The target is a DUF1579 domain-containing protein from Alphaproteobacteria.

Target sequence: MTRQQAMARLQWMHGVWSGPASGTNPDRSRYAITQTERIGPMLGGDILVVEGRGYRDDGSTGFNAFAAISFNEDSQTYEMRAYAMGNAGTFPLTVNDHGYVWQIPAGPGYVTYTSTFDGRTFREVGVFSMQGIPPQQMFEMNLTRRGDTDWPGAGAVQP

Starting minibinder sequence: DEEDEEEKEFLKKLKELLKEIEELLDELKKAAKDKEEAKKLLKEYEEVIKEFKDSIKKLENGGAGGFYMWLLQLLQYALIDSMKEFIKKLKE

Backbone model:
């Protein structure tokens, strides 16, 4: 698969998205936020940029993240390079016909994020797992596309 | 600054939870004494706890951001719940 063919499989992600997100804090309390995602191509489509912002009811933000998704032609693998809350990492991304899957290792465990698109809803579910405990869902979001991606100040710099 | 203070509070909480986890491990060892069916899960807890210790030690020497610490805390609370349930089951 060429890089162009591989990145075309993620074209459904392009856009500005918003919708409810919720989950479970470590202390078992629940949270609910409005999640937004701004997703679009950069470097002529060599990468897909993802900017996520979570909004609490009072309008403040939290759980903000930035990522770039790319495809390595030599290894034939997708990669997500992500930045959130002072952390950065590179994670394998497994793309399928309905979305993608990626994982964040954390100490003895993992959080697996599964994203799907059914033609209307961009859904992501986070499940943590660790030896000695059953897997448990800790995060869910369901987003609807609001329009085309329009990067503020993102136009090409002219010579 | 404020971000440095938040990371210090996260790290403090991770250490407090690790102490609670170690106390639960001691209680679990007592409750599981001479119970063959408990040996596998006890070994799994010991391995997981060692990994928590290693992770927290690394954070003491060069902190990660708050999201990583939030994930570790999430896993610690889940482990605490699991250990408490297992101890309760063994005492029944």
């Amino acid at each position: 698969m060429t890089r162009q063919q591989a990145m075309a499989r993620l074209q459904w992600m392009h856009g500005v998205w918003s919708g409810p997100a919720s989950g479970t804090n470590p202390d078992r309390s629940r949270y609910a936020i409005t999640q937004t995602e701004r997703i679009g191509p950069m470097l002529g489509g060599d990468i897909l940029v993802v900017e996520g912002r979570g909004y609490r009811d009072d309008g403040s933000t939290g759980f903000n993240a930035f990522a770039a998704i790319s495809f390595n032609e030599d290894s034939q693998t997708y990669e997500m390079r992500a930045y959130a809350m002072g952390n950065a990492g590179t994670f394998p991304l497994t793309v399928n016909d309905h979305g993608y899957v990626w994982q964040i290792p954390a100490g003895p465990g993992y959080v697996t994020y599964t994203s799907t698109f059914d033609g209307r809803t961009f859904r992501e579910v986070g499940v943590f797992s660790m030896q000695g405990i059953p897997p448990q869902q800790m995060f869910e979001m369901n987003l609807t596309r609001r329009g085309d991606t329009d990067w503020p100040g993102a136009g090409a710099v002219q010579p | 600054d404020e971000e440095d203070e938040e990371e210090k509070e996260f790290l403090k909480k991770l250490k407090e939870l690790l102490k609670e986890i170690e106390e639960l491990l001691d209680e679990l060892k007592k409750a599981a004494k001479d119970k063959e069916e408990a040996k596998k899960l006890l070994k799994e807890y010991e391995e997981v706890i060692k990994e928590f210790k290693d992770s927290i030690k690394k954070l003491e020497n060069g902190g990660a951001g708050g999201f990583y610490m939030w994930l570790l805390q999430l896993l610690q609370y889940a482990l605490i719940d699991s250990m408490k349930e297992f101890i309760k089951k063994l005492k029944e």

All structures and binding outcomes here are computed predictions, not assay results.

## Candidate 1: L75M

The L75M variant is likely to bind more avidly than the starting design. On the binder's third helix, L75 rests against target A106, G109, F128 and M130. Methionine keeps those neighbours and also reaches target Y110, suggesting that a longer, flexible hydrophobic chain fits this patch better. This becomes the running best.

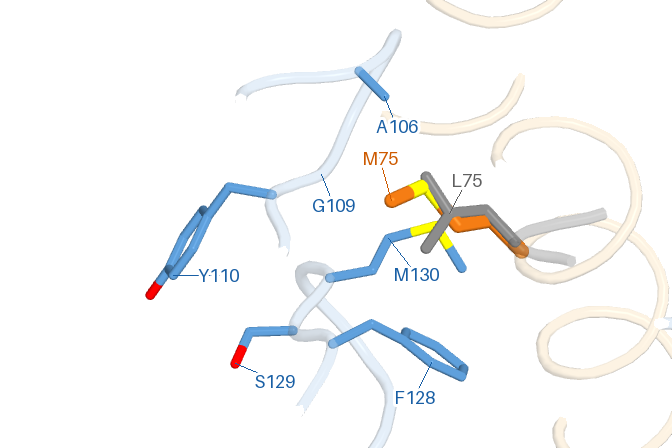
L75M, with the old side chain in gray, the new one in orange, and target residues including A106, Y110, F128 and M130 in blue. The close-ups each come from a single predicted structure, whose polar contacts are dashed; the discussion ignores those that don't recur across predictions.

## Candidate 2: S55F

Per the model, binding after S55F moves downward relative to the running best. S55, on helix 2, only grazes target G107, whereas phenylalanine presses against it. Despite some new contacts elsewhere, binder Y68 loses its hydrogen bond to the G107 backbone, and binder M75 leaves target A106. The ring may be crowding this loop, and serine stays.

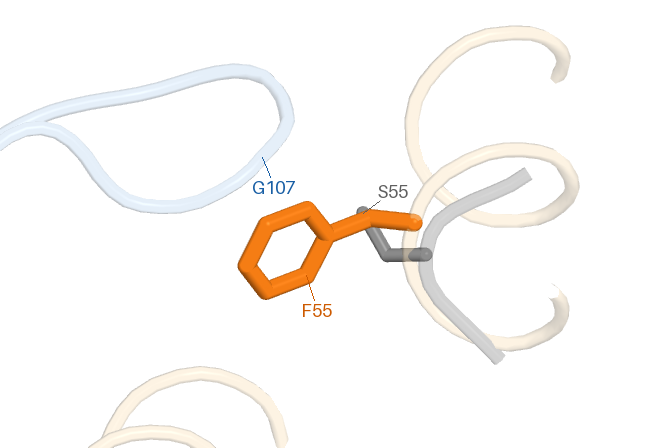
S55F beside target G107.

## Candidate 3: V48R/W70N

With V48R/W70N engineered in, the target is expected to find this binder a much looser partner. On helix 2, V48 touches target P108, M130 and Q131, while arginine keeps only M130. On helix 3, W70 spans target P26, Y31 and M138, while asparagine keeps only P26. Lost packing is a plausible cause, but neither mutation can be blamed individually. The pair is dropped.

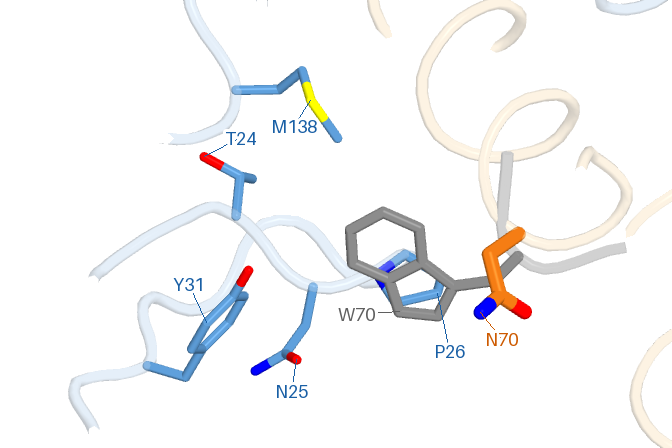
W70N with target T24, N25, P26, Y31 and M138.

## Candidate 4: E44Q/G65M/Y68V/Q73N

The E44Q/G65M/Y68V/Q73N combination sharply reduces predicted affinity. Binder positions 44 and 73 still touch target Q131 and P26, respectively. In the binder's loop, G65M trades a backbone hydrogen bond to target N87 for simple packing. On helix 3, Y68V stays against target A106 but forfeits the hydrogen bond to the G107 backbone. Those polar losses may contribute, and none of the mutations is kept.

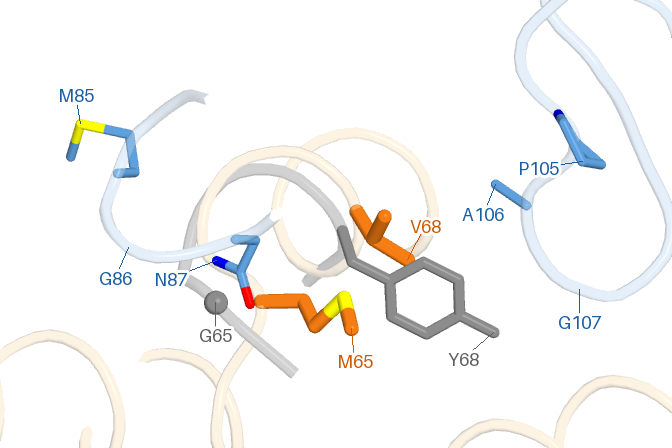
Y68V and G65M with target residues including N87, A106 and G107.

## Candidate 5: E20K

As for E20K, it is predicted to bind about as tightly as the running best. Position 20 lies on helix 1, where neither glutamate nor lysine makes lasting contact with the target, which probably explains why reversing the charge matters so little. E20 stays.

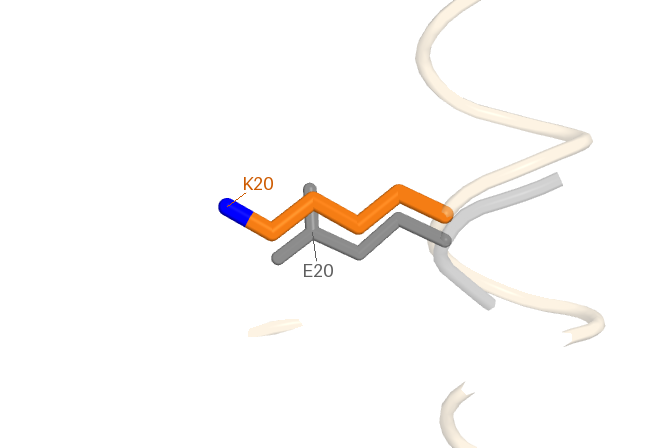
E20K, with no target residue near enough to draw.

## Candidate 6: D26K/E44I/Y45W/L71V

Here the binder carries D26K/E44I/Y45W/L71V, and it outperforms the running best in modelled binding. On helix 2, Y45 merely brushes target G132, whereas tryptophan, which has an indole NH to donate, hydrogen-bonds to that backbone. Binder I44 keeps the contact with target Q131, and K26 on helix 1 stays out of the interface. On helix 3, the smaller V71 retains target V111 but releases A106.

Elsewhere, binder L74, M75 and Y77 pick up target T24, P108 and R28, respectively, though binder E47 loses its hydrogen bond to target Q131. The W45 bond is an appealing explanation, but no mutation is isolated. The whole set enters the running best.

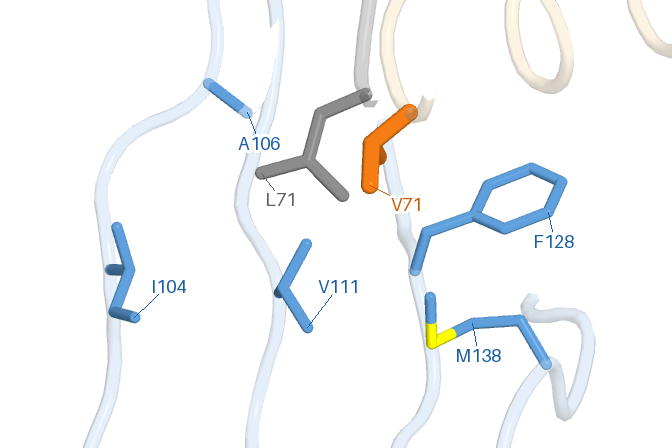
L71V among target I104, A106, V111, F128 and M138.

## Candidate 7: W70N

The W70N variant is likely to bind about as well as the running best. Asparagine gives up tryptophan's contacts with target N25 and M138 but holds on to P26. The large ring therefore seems dispensable in this background, which cautions against pinning candidate 3 on W70N alone. The running best keeps W70.

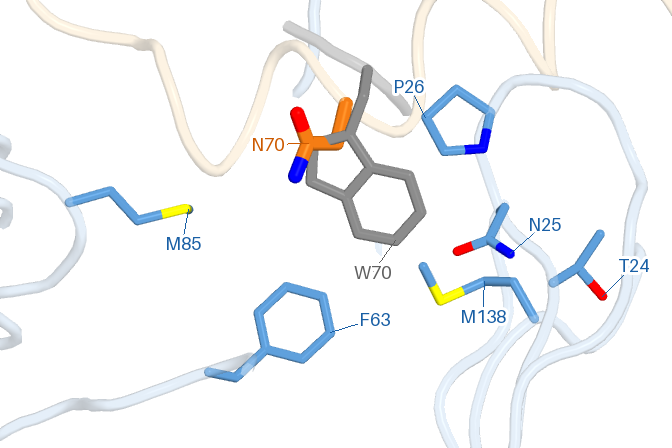
W70N with target residues including N25, P26 and M138.

## Candidate 8: L41T

Per the model, L41T moves binding neither up nor down to any clear degree. L41, on helix 2, only skims target G132, and threonine makes no persistent contact. There is apparently little to lose at this edge of the interface, and the mutation is not carried forward.

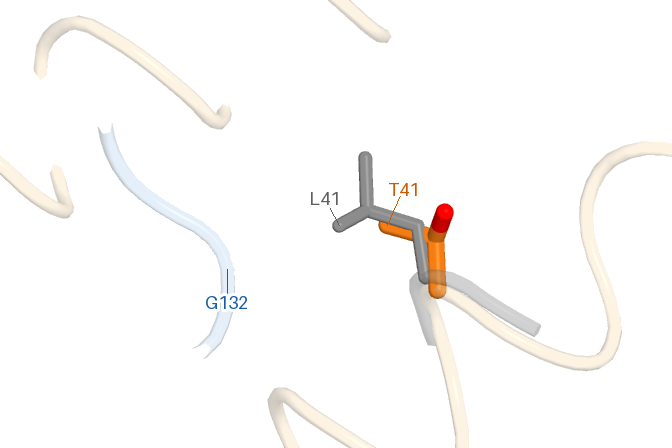
L41T near target G132.

## Candidate 9: A64S

If A64S is built in, the target is expected to find the binder an essentially unchanged partner. This loop alanine hardly reaches target N87, while serine hydrogen-bonds to it. A bond at the rim may simply replace bonds to water, leaving little net gain. A64 stays.

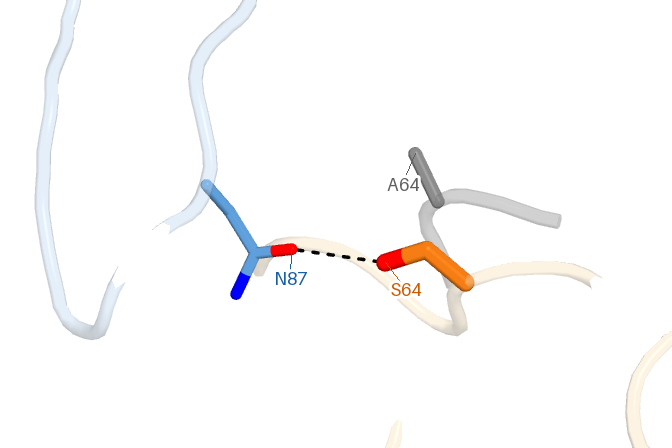
A64S next to target N87.

## Candidate 10: M75L/A78W

The M75L/A78W pair greatly reduces computed affinity. Returning to leucine at 75 loses target P108. One helical turn along, tryptophan keeps alanine's contact with target F128 and adds Q136, but binder L74 comes off F128. The bulky ring may disturb the seating of helix 3, and candidate 1 suggests the reversion also costs something. Both are discarded.

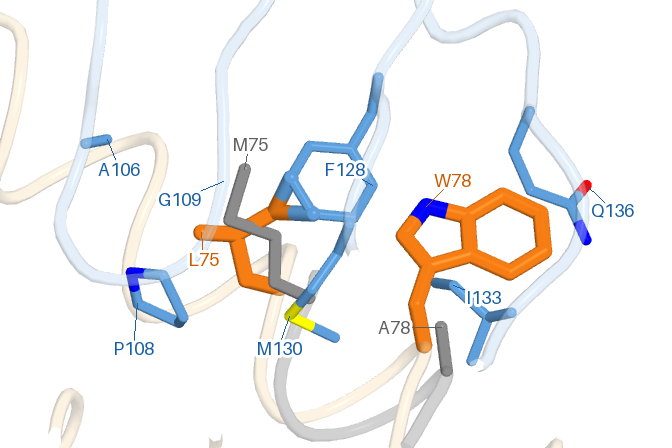
M75L and A78W with target residues including P108, F128, M130 and Q136.

## Candidate 11: E51D/L79E

Regarding E51D/L79E, the prediction is far looser binding. In the running best, binder E51 lies against target P108, and binder L79 against target I133. The variant has no reliably predicted placement, so its contacts cannot be read. Putting a charge beside a hydrophobic side chain could be costly, as could shortening residue 51. Neither mutation is kept.

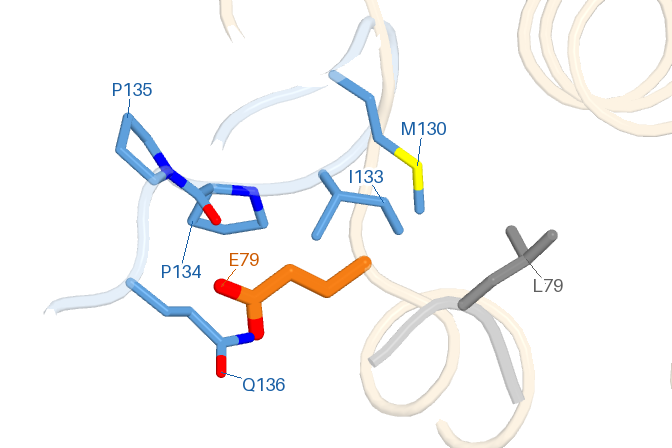
L79E, overlaid on the running best's pose, near target M130, I133, P134, P135 and Q136.

## Candidate 12: F10R/V48R

This binder carries F10R/V48R, and it beats the running best in predicted binding. On helix 1, F10 touches target P26, while arginine has no stable partner. Binder R48 preserves valine's contacts with target P108 and M130, and also lies along Q131 and hydrogen-bonds to it. Arginine plausibly suits the site by combining a nonpolar stem with a polar tip.

In candidate 3, the same arginine reaches only target M130, so its fit seems to depend on the surrounding sequence. F10R may also contribute, and both join the running best.

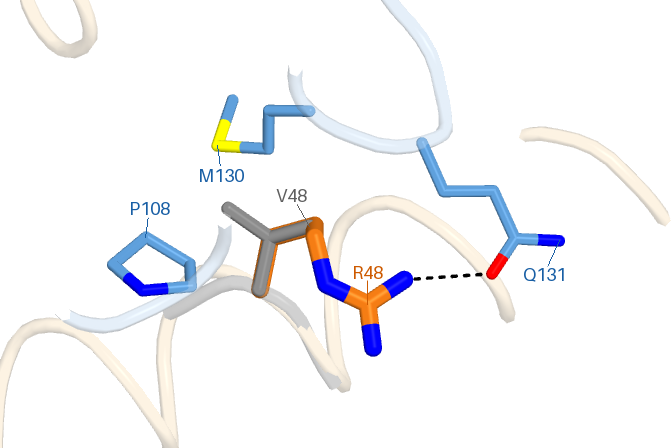
V48R against target P108, M130 and Q131.

## Candidate 13: R48T/M75H

The R48T/M75H variant is likely to bind far less avidly than the running best. Threonine keeps target P108 and M130 but loses Q131 entirely. Histidine gains target M130 and a hydrogen bond to the A106 backbone, yet gives up P108 and Y110. A rigid, polar ring may be a poor substitute for methionine here, though the two effects cannot be separated. R48 and M75 stay.

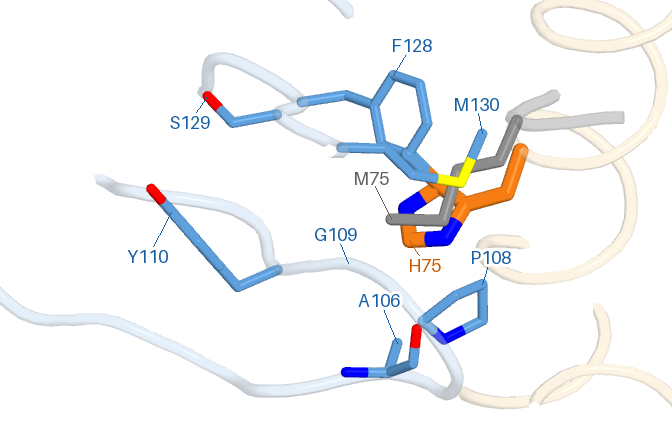
M75H with target residues including A106, P108, Y110, F128 and M130.

## Candidate 14: L41I/Q73N/L74A/D81P

Modelled binding moves downward after L41I/Q73N/L74A/D81P. Binder L74 covers target T24, P26, F128 and M138, whereas alanine reaches only M138. Q73N loses a hydrogen bond to the target's P26 backbone. D81P removes the salt bridge to target R28, and proline may also distort helix 3. Binder I41 now touches target Q131, but the whole binder sits differently, making individual effects hard to assign. The set is dropped.

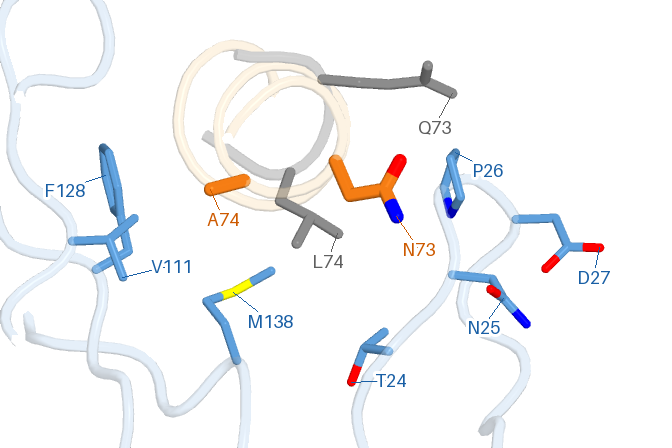
L74A and Q73N with target residues including T24, P26, F128 and M138.

## Candidate 15: W45A/E51L

With W45A/E51L in place, the target is expected to find this binder a looser partner. Alanine loses both the packing and the backbone hydrogen bond that W45 makes with target G132, while leucine touches target P108 as glutamate does. Losing tryptophan looks the likelier cause, although E51L is not tested alone. The running best stands.

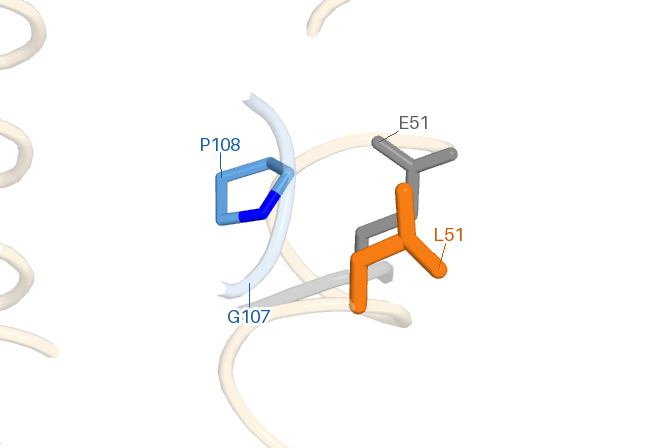
E51L beside target G107 and P108.

## The overall best and what the target wants

Candidate 12 is the overall best, carrying F10R/D26K/E44I/Y45W/V48R/L71V/L75M. It is predicted to bind far better than the start, with a confidently modelled interface.

Final sequence: DEEDEEEKERLKKLKELLKEIEELLKELKKAAKDKEEAKKLLKIWEERIKEFKDSIKKLENGGAGGFYMWVLQLMQYALIDSMKEFIKKLKE

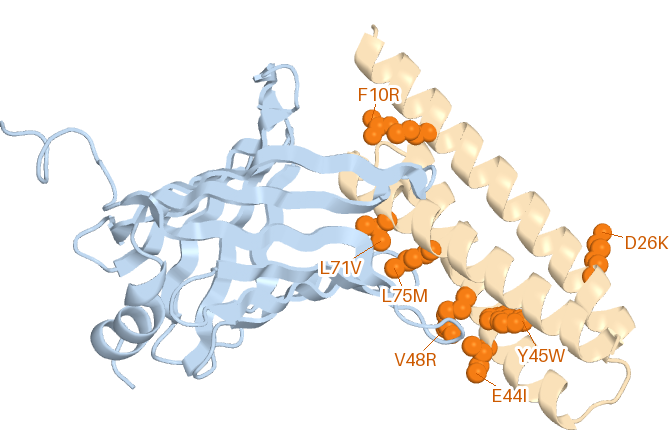
The final complex, with the target in pale blue, the binder in pale orange, and side chains that differ from the start as orange spheres.

The predictions favor a hydrophobic face on binder helix 3, laid across the target strands bearing I104, A106, V111, F128 and M138. On the binder, that means aromatic F67, aliphatic V71 and L74, flexible M75 and probably a small residue at 78, with nonpolar L79 covering target M130 and I133.

Around that face, they favor side chains that both pack and hydrogen-bond to target loops: binder W45 to G132, Y68 to G107, Q73 to P26 and, in this background, R48 to Q131. An acidic residue at binder position 81 pairs with target R28. Most of these preferences are inferred from combined mutations.

Binder positions 20, 41, 64 and 70 tolerate the single mutations tried, so neither an extra hydrogen bond nor a broad contact guarantees better predicted binding. The predictions disfavor a bulky ring at 55, as well as combinations that enlarge 78, put polarity at 75 or charge at 79, trim 45, 68 or 74, or introduce proline into helix 3.